Nanobody against a DUF1871 domain protein: what each interface change does

The target is a DUF1871 domain-containing protein from Bacillales, and the binder, a nanobody, covers a mostly helical surface on it. One stretch of that surface runs through target residues Leu5, Asn8, Leu9, Val12 and Asn16. The other runs through Asp29, Thr30, Ile32, Ala33, Asp34, Ile36, Gln37 and His40. So the site offers greasy patches edged with polar groups and two acids, Asp29 and Asp34. All structures and outcomes here are computed by a prediction model; none has been measured in an experiment.

Target sequence: MRKELQTNLQFVDVLNEWDPFHLKNGDYDTEIADTIQAVHELNDPSKLAKRIQAIYEFSFEKIIPMNSCLKVAEELLMIKENESCSL

Starting binder sequence: QVQLVESGGGLVQAGGSLRLSCAASGFTSSIFMVWWYRQAPGKEREWVAAILISEGKTWYADSVKGRFTISRDNAKNTVYLQMNSLKPEDTAVYYCNVIVRTSPKRFEAYWGQGTQVTVSA

The two are predicted to dock like this:
């Protein structure tokens, strides 16, 4: 199976496992969807990390540390880069 | 058995309109997101539009903003792509990609077989 056929699933899996606010019963479905859109639009890890921080801050009025956002942004961009390298 | 069927493709003149459908059947779980992709001959598959099913929030690639509209009919388990002001560069096979949530921590992905859209000058 070509990697591009599973890329959106990989994005969802990464983001659904990421619980930056340690919520007991919360979900991040809207933030996940917004973040996947940002991954499709941005290729720079620092810009993507700032966008992720803003997405979650808008919904929760809490700031995820930039190092955490950058780590997730780099993981997401690695998945995206592997898609473009797939033939 | 889970099935995704794209339909609504065809031949249309530039400036025309088509409405594509992505009908999902056999799903026992809730649909999380749906994307439309397209692939023109000799080109890589590209993302076109997306929708978050629960809230109806939508996103579009810059190349189609203002011309294409993605929408949902949850009662029919169907997602639509309304394509207006079509251009020859919109010619491609269009695919839907569906992500379902099967449990709080698990997702599955499905692709349809595609529907051809041809836009003549």

Numbering is sequential along each chain. Every step alters the template, meaning the best design so far. Changes are kept only if the new design is predicted to bind better; otherwise the next step returns to the same template.

1. The first step makes Phe32Tyr in CDR1 and Glu108Asp in CDR3. Phe32 packs against target Val12, Asp29 and Ile32, while Glu108 only grazes Leu9. Carrying Phe32Tyr and Glu108Asp, the binder is predicted to attach less firmly. Tyr32 gains a hydrogen bond to Asp29 but loses Ile32, and the backbone bond from binder Pro104 to Asn16 disappears. Perhaps the added polar group doesn't repay the lost greasy contact.

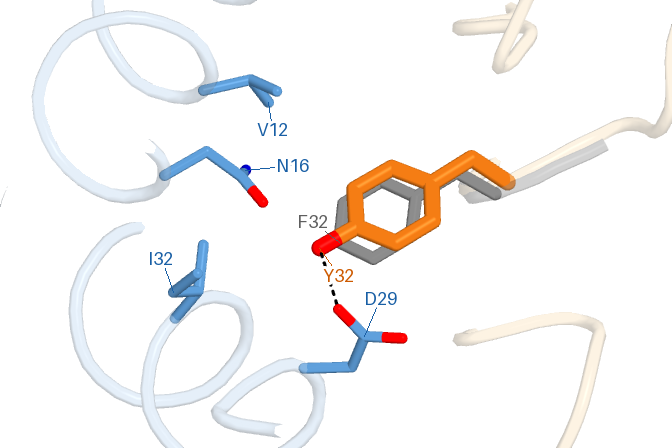
Close-up of Phe32Tyr with target residues Val12, Asn16, Asp29 and Ile32; the old side chain is gray, the new one orange and the target blue. Here and below, any dashes link polar atoms that lie close in one sampled model; the discussion ignores those that don't recur across predictions.

2. Next come Met33Phe in CDR1 and Lys105Arg in CDR3. Met33 packs on target Ala33; Lys105 sits loosely near Asn16 and Glu17. In the Met33Phe, Lys105Arg variant, the predicted interaction is much weakened. Phe33 still packs on Ala33, and Arg105 forms a salt bridge with Glu17. However, Phe32 loses Ile32 and Trp111 loses its hydrogen bond to the backbone of Leu5. The bulkier ring at 33 may disturb its neighbors, though the two changes aren't separated.

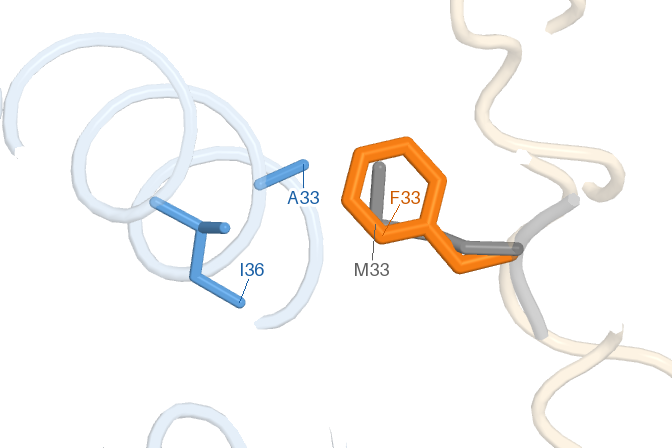
Close-up of Met33Phe beside target residues Ala33 and Ile36.

3. This step combines Leu52Val and Lys57Tyr in CDR2 with Ala109Phe in CDR3. Leu52 packs on target Thr30 and Ala33, Lys57 makes a salt bridge with Asp34, and Ala109 packs on Leu9. Binder with Leu52Val, Lys57Tyr and Ala109Phe: a far weaker hit than the template, by prediction. The model finds no placement it trusts, so there are no new contacts to read. Losing the positive charge opposite Asp34 is one plausible cost among three changes.

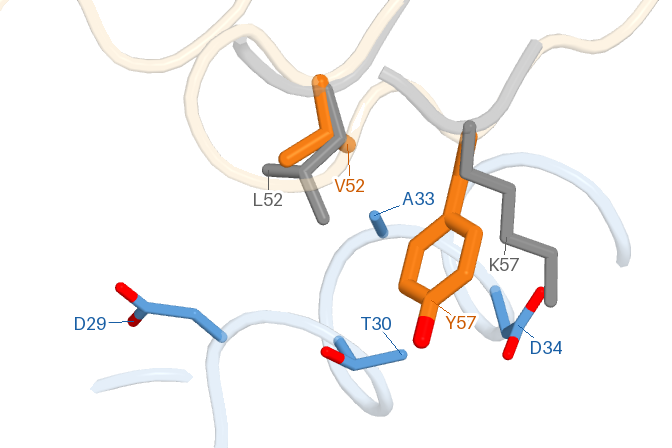
Close-up of Lys57Tyr and Leu52Val, with the variant laid onto the earlier design's pose, near target Asp29, Thr30, Ala33 and Asp34.

4. Here the changes are Phe32Asn, Lys57His and Arg101Lys. Phe32 covers target Val12, Asp29 and Ile32; Lys57 pairs with Asp34; Arg101, in CDR3, pairs with Asp29. Carrying all three, the binder is expected to hold on far less firmly. Lys101 keeps the salt bridge, but Asn32 is left only near Asp29 and His57 only near Thr30. A small polar side chain probably can't replace the Phe32 ring on a greasy patch, and the lost Asp34 pairing may add to the damage.

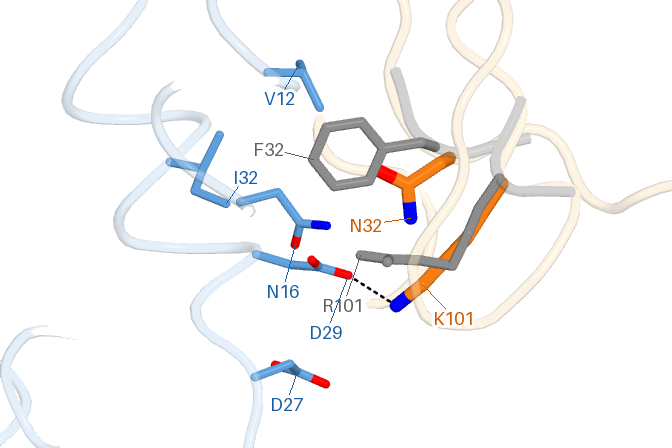
Close-up of Phe32Asn and Arg101Lys with target residues Val12, Asn16, Asp27, Asp29 and Ile32.

5. Two CDR1 aromatics change together: Phe32Gly and Trp35Tyr. Phe32 makes its usual contacts with Val12, Asp29 and Ile32, and Trp35 packs on target Asn8 and Ile36. In the Phe32Gly, Trp35Tyr variant, the modelled interaction is severely weakened, and the binder has no reliable position on the target. Glycine has no side chain to cover the patch, which likely hurts; the share owed to Trp35Tyr can't be told.

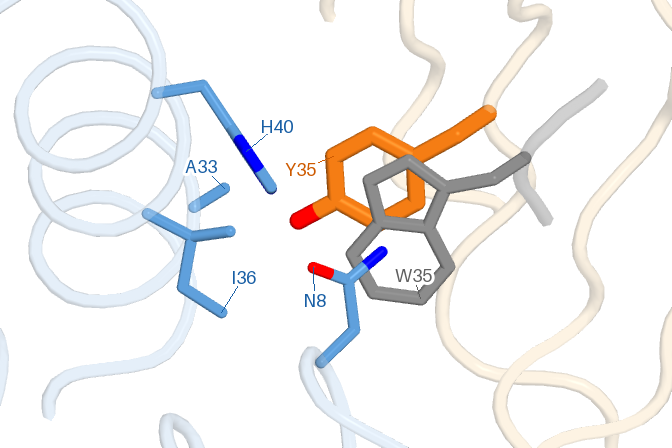
Close-up of Trp35Tyr with target residues Asn8, Ala33, Ile36 and His40.

6. The next set is Glu55Lys in CDR2 with Ile99Val and Val100Ile in CDR3. Glu55 hydrogen-bonds to target Thr30, Ile99 packs on Asn8 and Leu9, and Val100 has no lasting contact. Binder with Glu55Lys, Ile99Val and Val100Ile: a stronger predicted hit than the template, so all three are kept. The contacts don't explain it, since Lys55 only comes near Thr30 and Val99 touches Leu9 and Val12 lightly. One possibility is that a positive charge at 55 suits a region containing Asp29 and Asp34 better than a negative one.

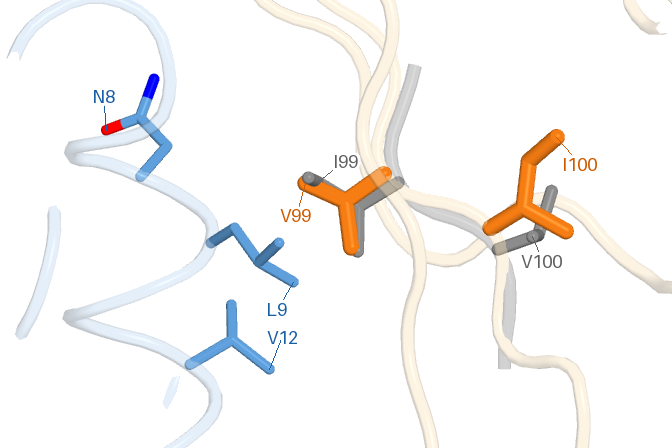
Close-up of Ile99Val and Val100Ile with target residues Asn8, Leu9 and Val12.

7. Now Pro104Ser and Phe107Trp, both in CDR3. Pro104 makes a backbone hydrogen bond to target Asn16, and Phe107 packs on Val12 and Asn16. Carrying Pro104Ser and Phe107Trp, the binder is predicted to attach less firmly. Trp107 keeps both of the old contacts, but Ser104 has no steady one. The lost backbone bond may matter, or the larger ring may fit less well.

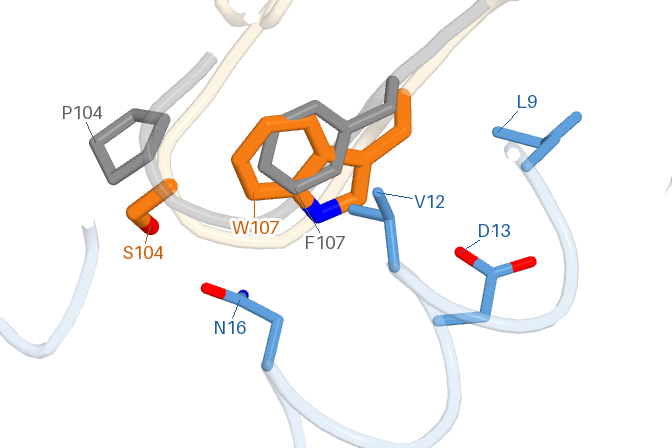
Close-up of Phe107Trp and Pro104Ser with target residues Leu9, Val12, Asp13 and Asn16.

8. Phe32Trp and Phe107Leu resize two greasy side chains. Phe32 packs on target Val12, Asp29 and Ile32; Phe107 on Val12 and Asn16. In this double variant, the interaction is predicted to be much weakened. Trp32 retains all three contacts and adds a hydrogen bond to Asp29, yet the whole binder shifts. Leu107 keeps only Val12, and Pro104 loses Asn16. The mismatch in size is a likely cause, at either position or both.

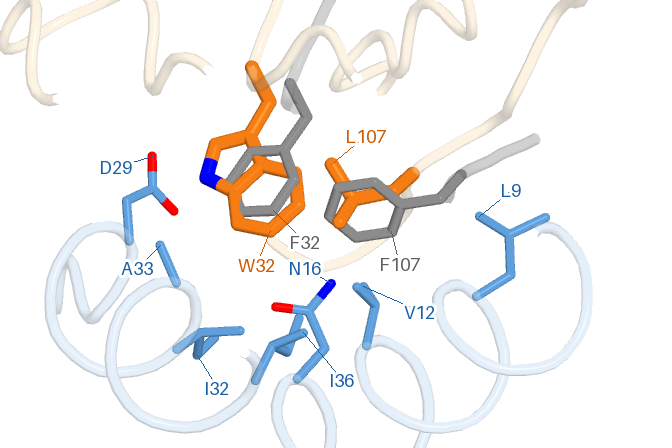
Close-up of Phe32Trp and Phe107Leu with target residues Leu9, Val12, Asn16, Asp29, Ile32, Ala33 and Ile36.

9. Leu52Tyr and Val99Tyr put two larger aromatics into CDR2 and CDR3. In the current template, Leu52 packs on target Ala33 and Val99 lightly meets Leu9 and Val12. Binder with Leu52Tyr and Val99Tyr: a much weaker hit than the template, as computed. Both tyrosines gain contacts, including hydrogen bonds to Thr30 and to the backbone of Leu9. Elsewhere, Phe32 comes off Val12, Trp59 loses its hydrogen bond to Asp34, and Asn97 loses its own to Asn8. The added bulk perhaps displaces better-placed neighbors.

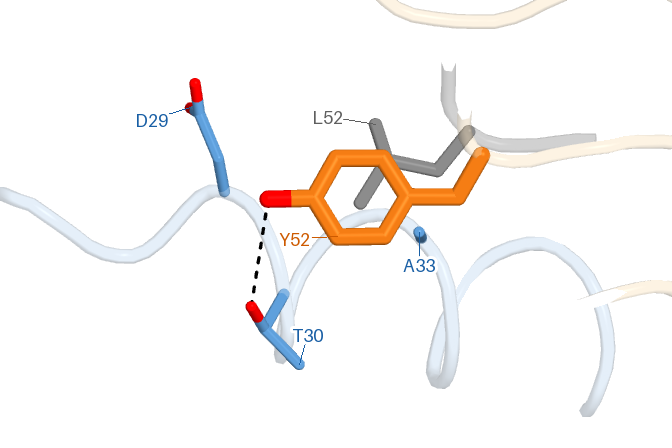
Close-up of Leu52Tyr with target residues Asp29, Thr30 and Ala33.

10. This step makes Phe32Asn, Val99Pro and Arg101Ser. Phe32 packs on Val12, Asp29 and Ile32, Val99 brushes Leu9 and Val12, and Arg101 forms the salt bridge with target Asp29. With these changes, the binder is predicted to attach far less firmly, and its placement is too uncertain to interpret. Removing both the greasy ring and the positive charge facing Asp29 is a reasonable suspect.

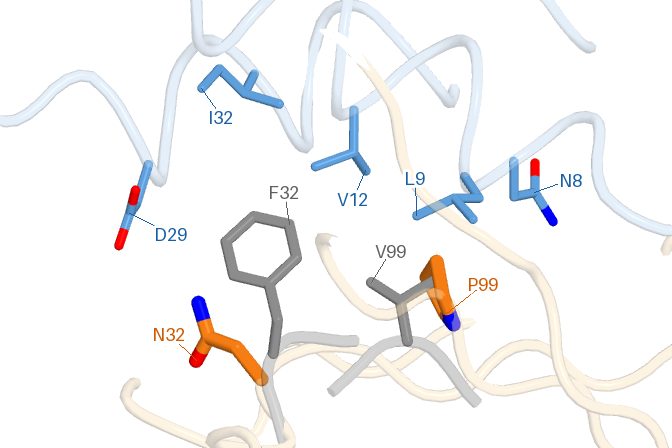
Close-up of Phe32Asn and Val99Pro, with the variant laid onto the earlier design's pose, near target Asn8, Leu9, Val12, Asp29 and Ile32.

11. Pro104Ala and Phe107Val return to the end of CDR3, where Pro104 holds target Asn16 through its backbone and Phe107 packs on Val12 and Asn16. In the Pro104Ala, Phe107Val variant, the computed interaction is greatly weakened. Val107 reaches Leu9 and Val12 but not Asn16, and Ala104 makes no steady contact. Valine is smaller than phenylalanine and probably covers less of the surface.

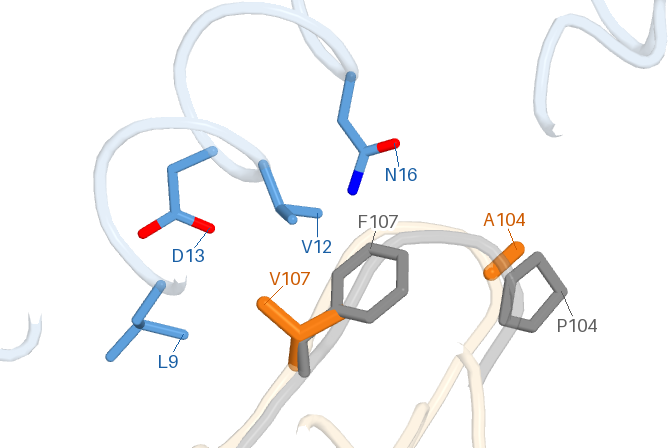
Close-up of Phe107Val and Pro104Ala with target residues Leu9, Val12, Asp13 and Asn16.

12. The pair here is Phe32Leu and Arg101Tyr. Phe32 packs on target Val12, Asp29 and Ile32, and Arg101 pairs with Asp29. Binder with Phe32Leu and Arg101Tyr: a far weaker predicted hit than the template. Leu32 loses Ile32, Tyr101 swaps the salt bridge for a hydrogen bond to Asp29, and Pro104 lets go of Asn16. A neutral partner for Asp29 is probably the poorer one, but Leu32 may share the blame.

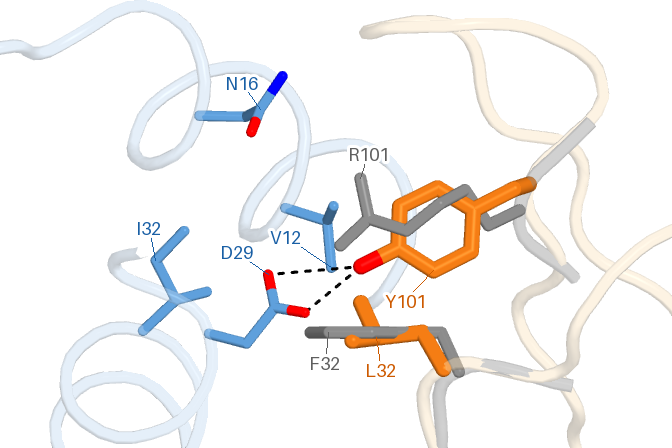
Close-up of Phe32Leu and Arg101Tyr with target residues Val12, Asn16, Asp29 and Ile32.

13. Arg101Phe and Lys105Asn both take positive charge out of CDR3. Arg101 makes the salt bridge with target Asp29; Lys105 hovers near Asn16 and Glu17. Carrying these two, the binder is expected to attach less firmly. Phe101 hardly meets Asp29, Asn105 stays only near Asn16, and the Pro104 bond to Asn16 is gone. An uncharged ring offers little to an acid, which fits the loss.

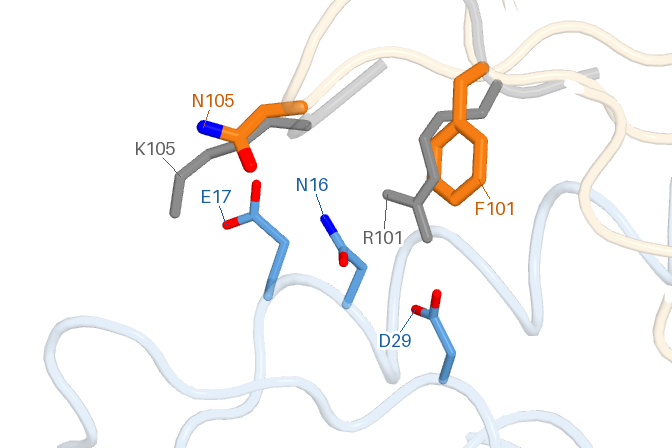
Close-up of Arg101Phe and Lys105Asn with target residues Asn16, Glu17 and Asp29.

14. Val34Ala in CDR1 joins Leu52Phe in CDR2. Val34 has no steady contact with the target, and Leu52 packs on Ala33. In the Val34Ala, Leu52Phe variant, the interaction is predicted to be strengthened, and both changes enter the template. Phe52 now packs on Asp29, Thr30 and Ala33, and the backbone of Ala109 hydrogen-bonds to Gln6. The bonds from Trp59 to Asp34 and Pro104 to Asn16 are lost. Wider cover from the Phe52 ring is a likely reason, though Val34Ala may contribute.

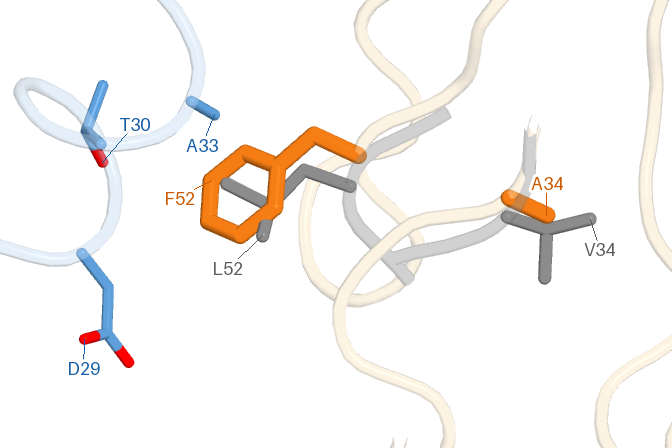
Close-up of Leu52Phe and Val34Ala with target residues Asp29, Thr30 and Ala33.

15. Next are Lys57Arg and Ala109Gly. Lys57 pairs with target Asp34, while Ala109 packs on Gln6 and Leu9 and bonds to Gln6 through its backbone. Binder with Lys57Arg and Ala109Gly: a hit comparable to the template, by prediction, so the template stays. Arg57 keeps the salt bridge and Gly109 keeps the backbone bond, which fits a change of like for like in charge.

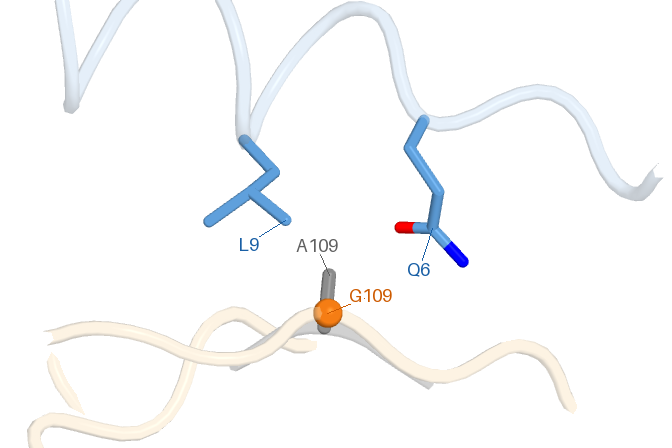
Close-up of Ala109Gly with target residues Gln6 and Leu9.

16. Three changes follow: Phe32Ile, Asn97Tyr and Glu108Asp. Phe32 packs on Val12, Asp29 and Ile32, Asn97 hydrogen-bonds to target Asn8, and Glu108 barely reaches Leu9. With all three, the binder is predicted to attach far less firmly, without a dependable pose. Tyr97 is much larger than the asparagine it replaces and Ile32 lacks a ring; either could be at fault.

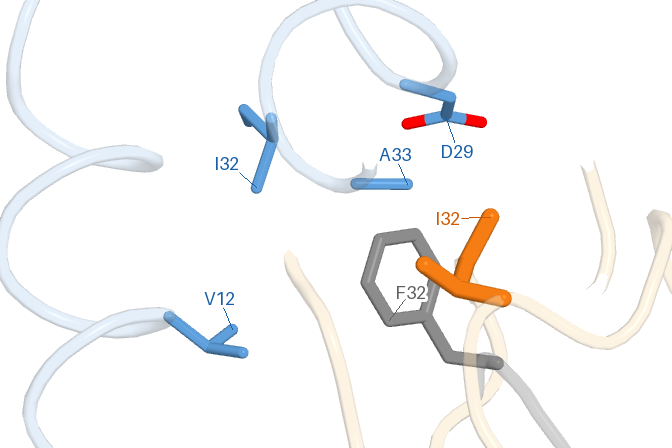
Close-up of Phe32Ile with target residues Val12, Asp29, Ile32 and Ala33.

17. This step makes Phe52Tyr, Phe107Leu and Glu108Tyr. Phe52 packs on target Asp29, Thr30 and Ala33, Phe107 on Val12 and Asn16, and Glu108 skims Leu9. In this triple variant, the modelled interaction is much weakened. Tyr52 holds the same three residues, while Leu107 trades Asn16 for Leu9 and Asp13. The Ala109 backbone bond to Gln6 is lost. Contacts alone don't settle the cause, but losing the ring at 107 may count.

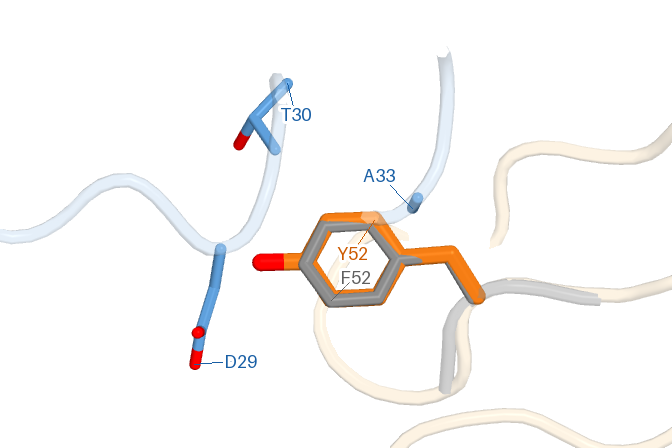
Close-up of Phe52Tyr with target residues Asp29, Thr30 and Ala33.

18. Phe32Trp comes back, this time with Phe107Ser. The old rings cover Val12, Asp29 and Ile32 from position 32, and Val12 and Asn16 from 107. Binder with Phe32Trp and Phe107Ser: a far weaker hit than the template, as predicted. Trp32 spreads further, onto target Ala33 and Ile36, but Ser107 only skirts Leu9 and Val12. A small polar side chain likely leaves this greasy spot poorly covered.

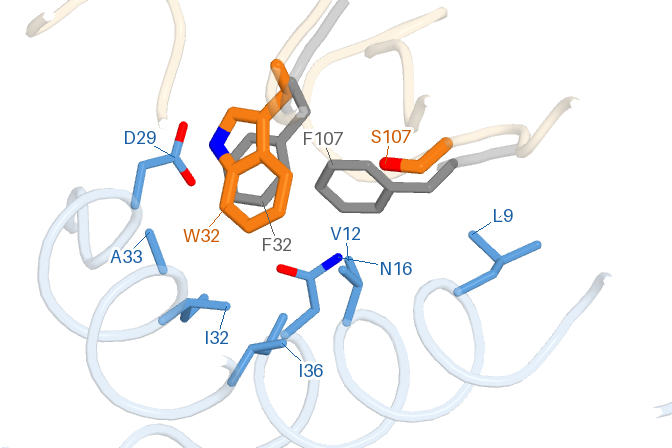
Close-up of Phe32Trp and Phe107Ser with target residues Leu9, Val12, Asn16, Asp29, Ile32, Ala33 and Ile36.

19. Phe32Ile and Phe107Val replace the same two rings, with the same target contacts, by branched aliphatic side chains. Carrying both, the binder is predicted to attach far less firmly, and the model can't place it with confidence. Giving up both aromatic surfaces at once is the likely problem.

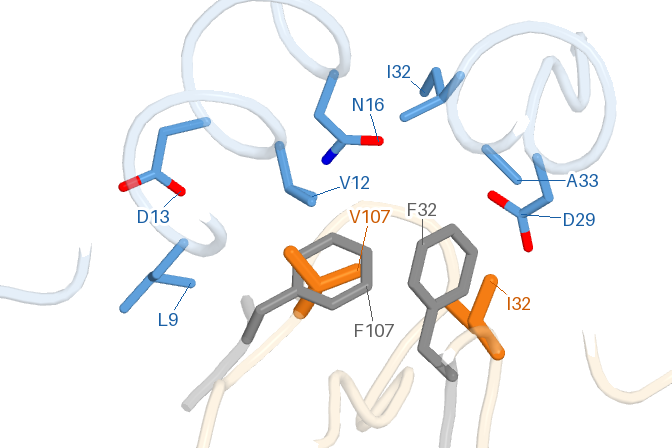
Close-up of Phe107Val and Phe32Ile with target residues Leu9, Val12, Asp13, Asn16, Asp29, Ile32 and Ala33.

The overall best is therefore the template from step 14: the starting binder plus Glu55Lys, Ile99Val, Val100Ile, Val34Ala and Leu52Phe. It is predicted to bind far better than the start, with a confidently modelled interface in which Lys55 hydrogen-bonds to target Thr30.

Final binder sequence: QVQLVESGGGLVQAGGSLRLSCAASGFTSSIFMAWWYRQAPGKEREWVAAIFISKGKTWYADSVKGRFTISRDNAKNTVYLQMNSLKPEDTAVYYCNVVIRTSPKRFEAYWGQGTQVTVSA

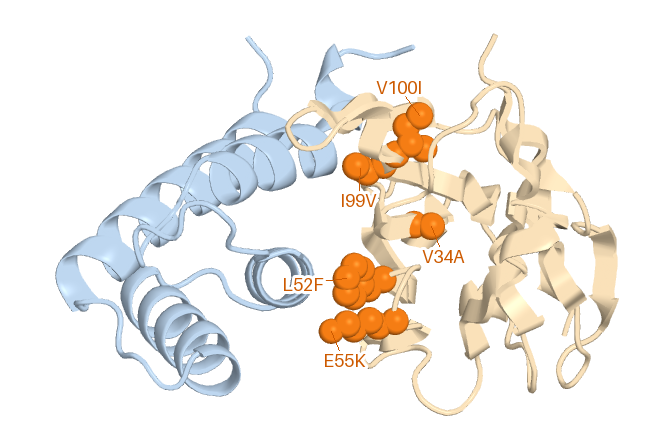
The whole final complex, with the target pale blue, the binder pale orange and the side chains that differ from the start as orange spheres.

What does this target want from a binder? The predictions favor phenylalanine at 32, over Val12, Asp29 and Ile32: smaller, polar and larger replacements all fare worse, though always alongside other changes. They also favor phenylalanine at 107, against Val12 and Asn16, where leucine, valine and serine accompany large losses and tryptophan a plain one. At 52, phenylalanine looks best, over Asp29, Thr30 and Ala33.

Charge matters at the edges. Arginine at 101 faces Asp29, and every set that replaces it does worse, even the one where lysine keeps the salt bridge. At 57, lysine or arginine serves Asp34 about equally well, while sets with histidine or tyrosine do far worse. Lysine at 55 and valine at 99 belong to a set that improves the prediction, but their separate shares are unknown.

Avoid bulk at 99 and 109, where the sets with Tyr99 and Phe109 lose heavily, while glycine at 109 seems tolerated. Keep Met33, Trp35 and Asn97 unless a change is tested alone. Finally, don't simply count contacts: several variants gain hydrogen bonds or salt bridges and are still predicted to bind worse, and the best design does without the Pro104 bond to Asn16.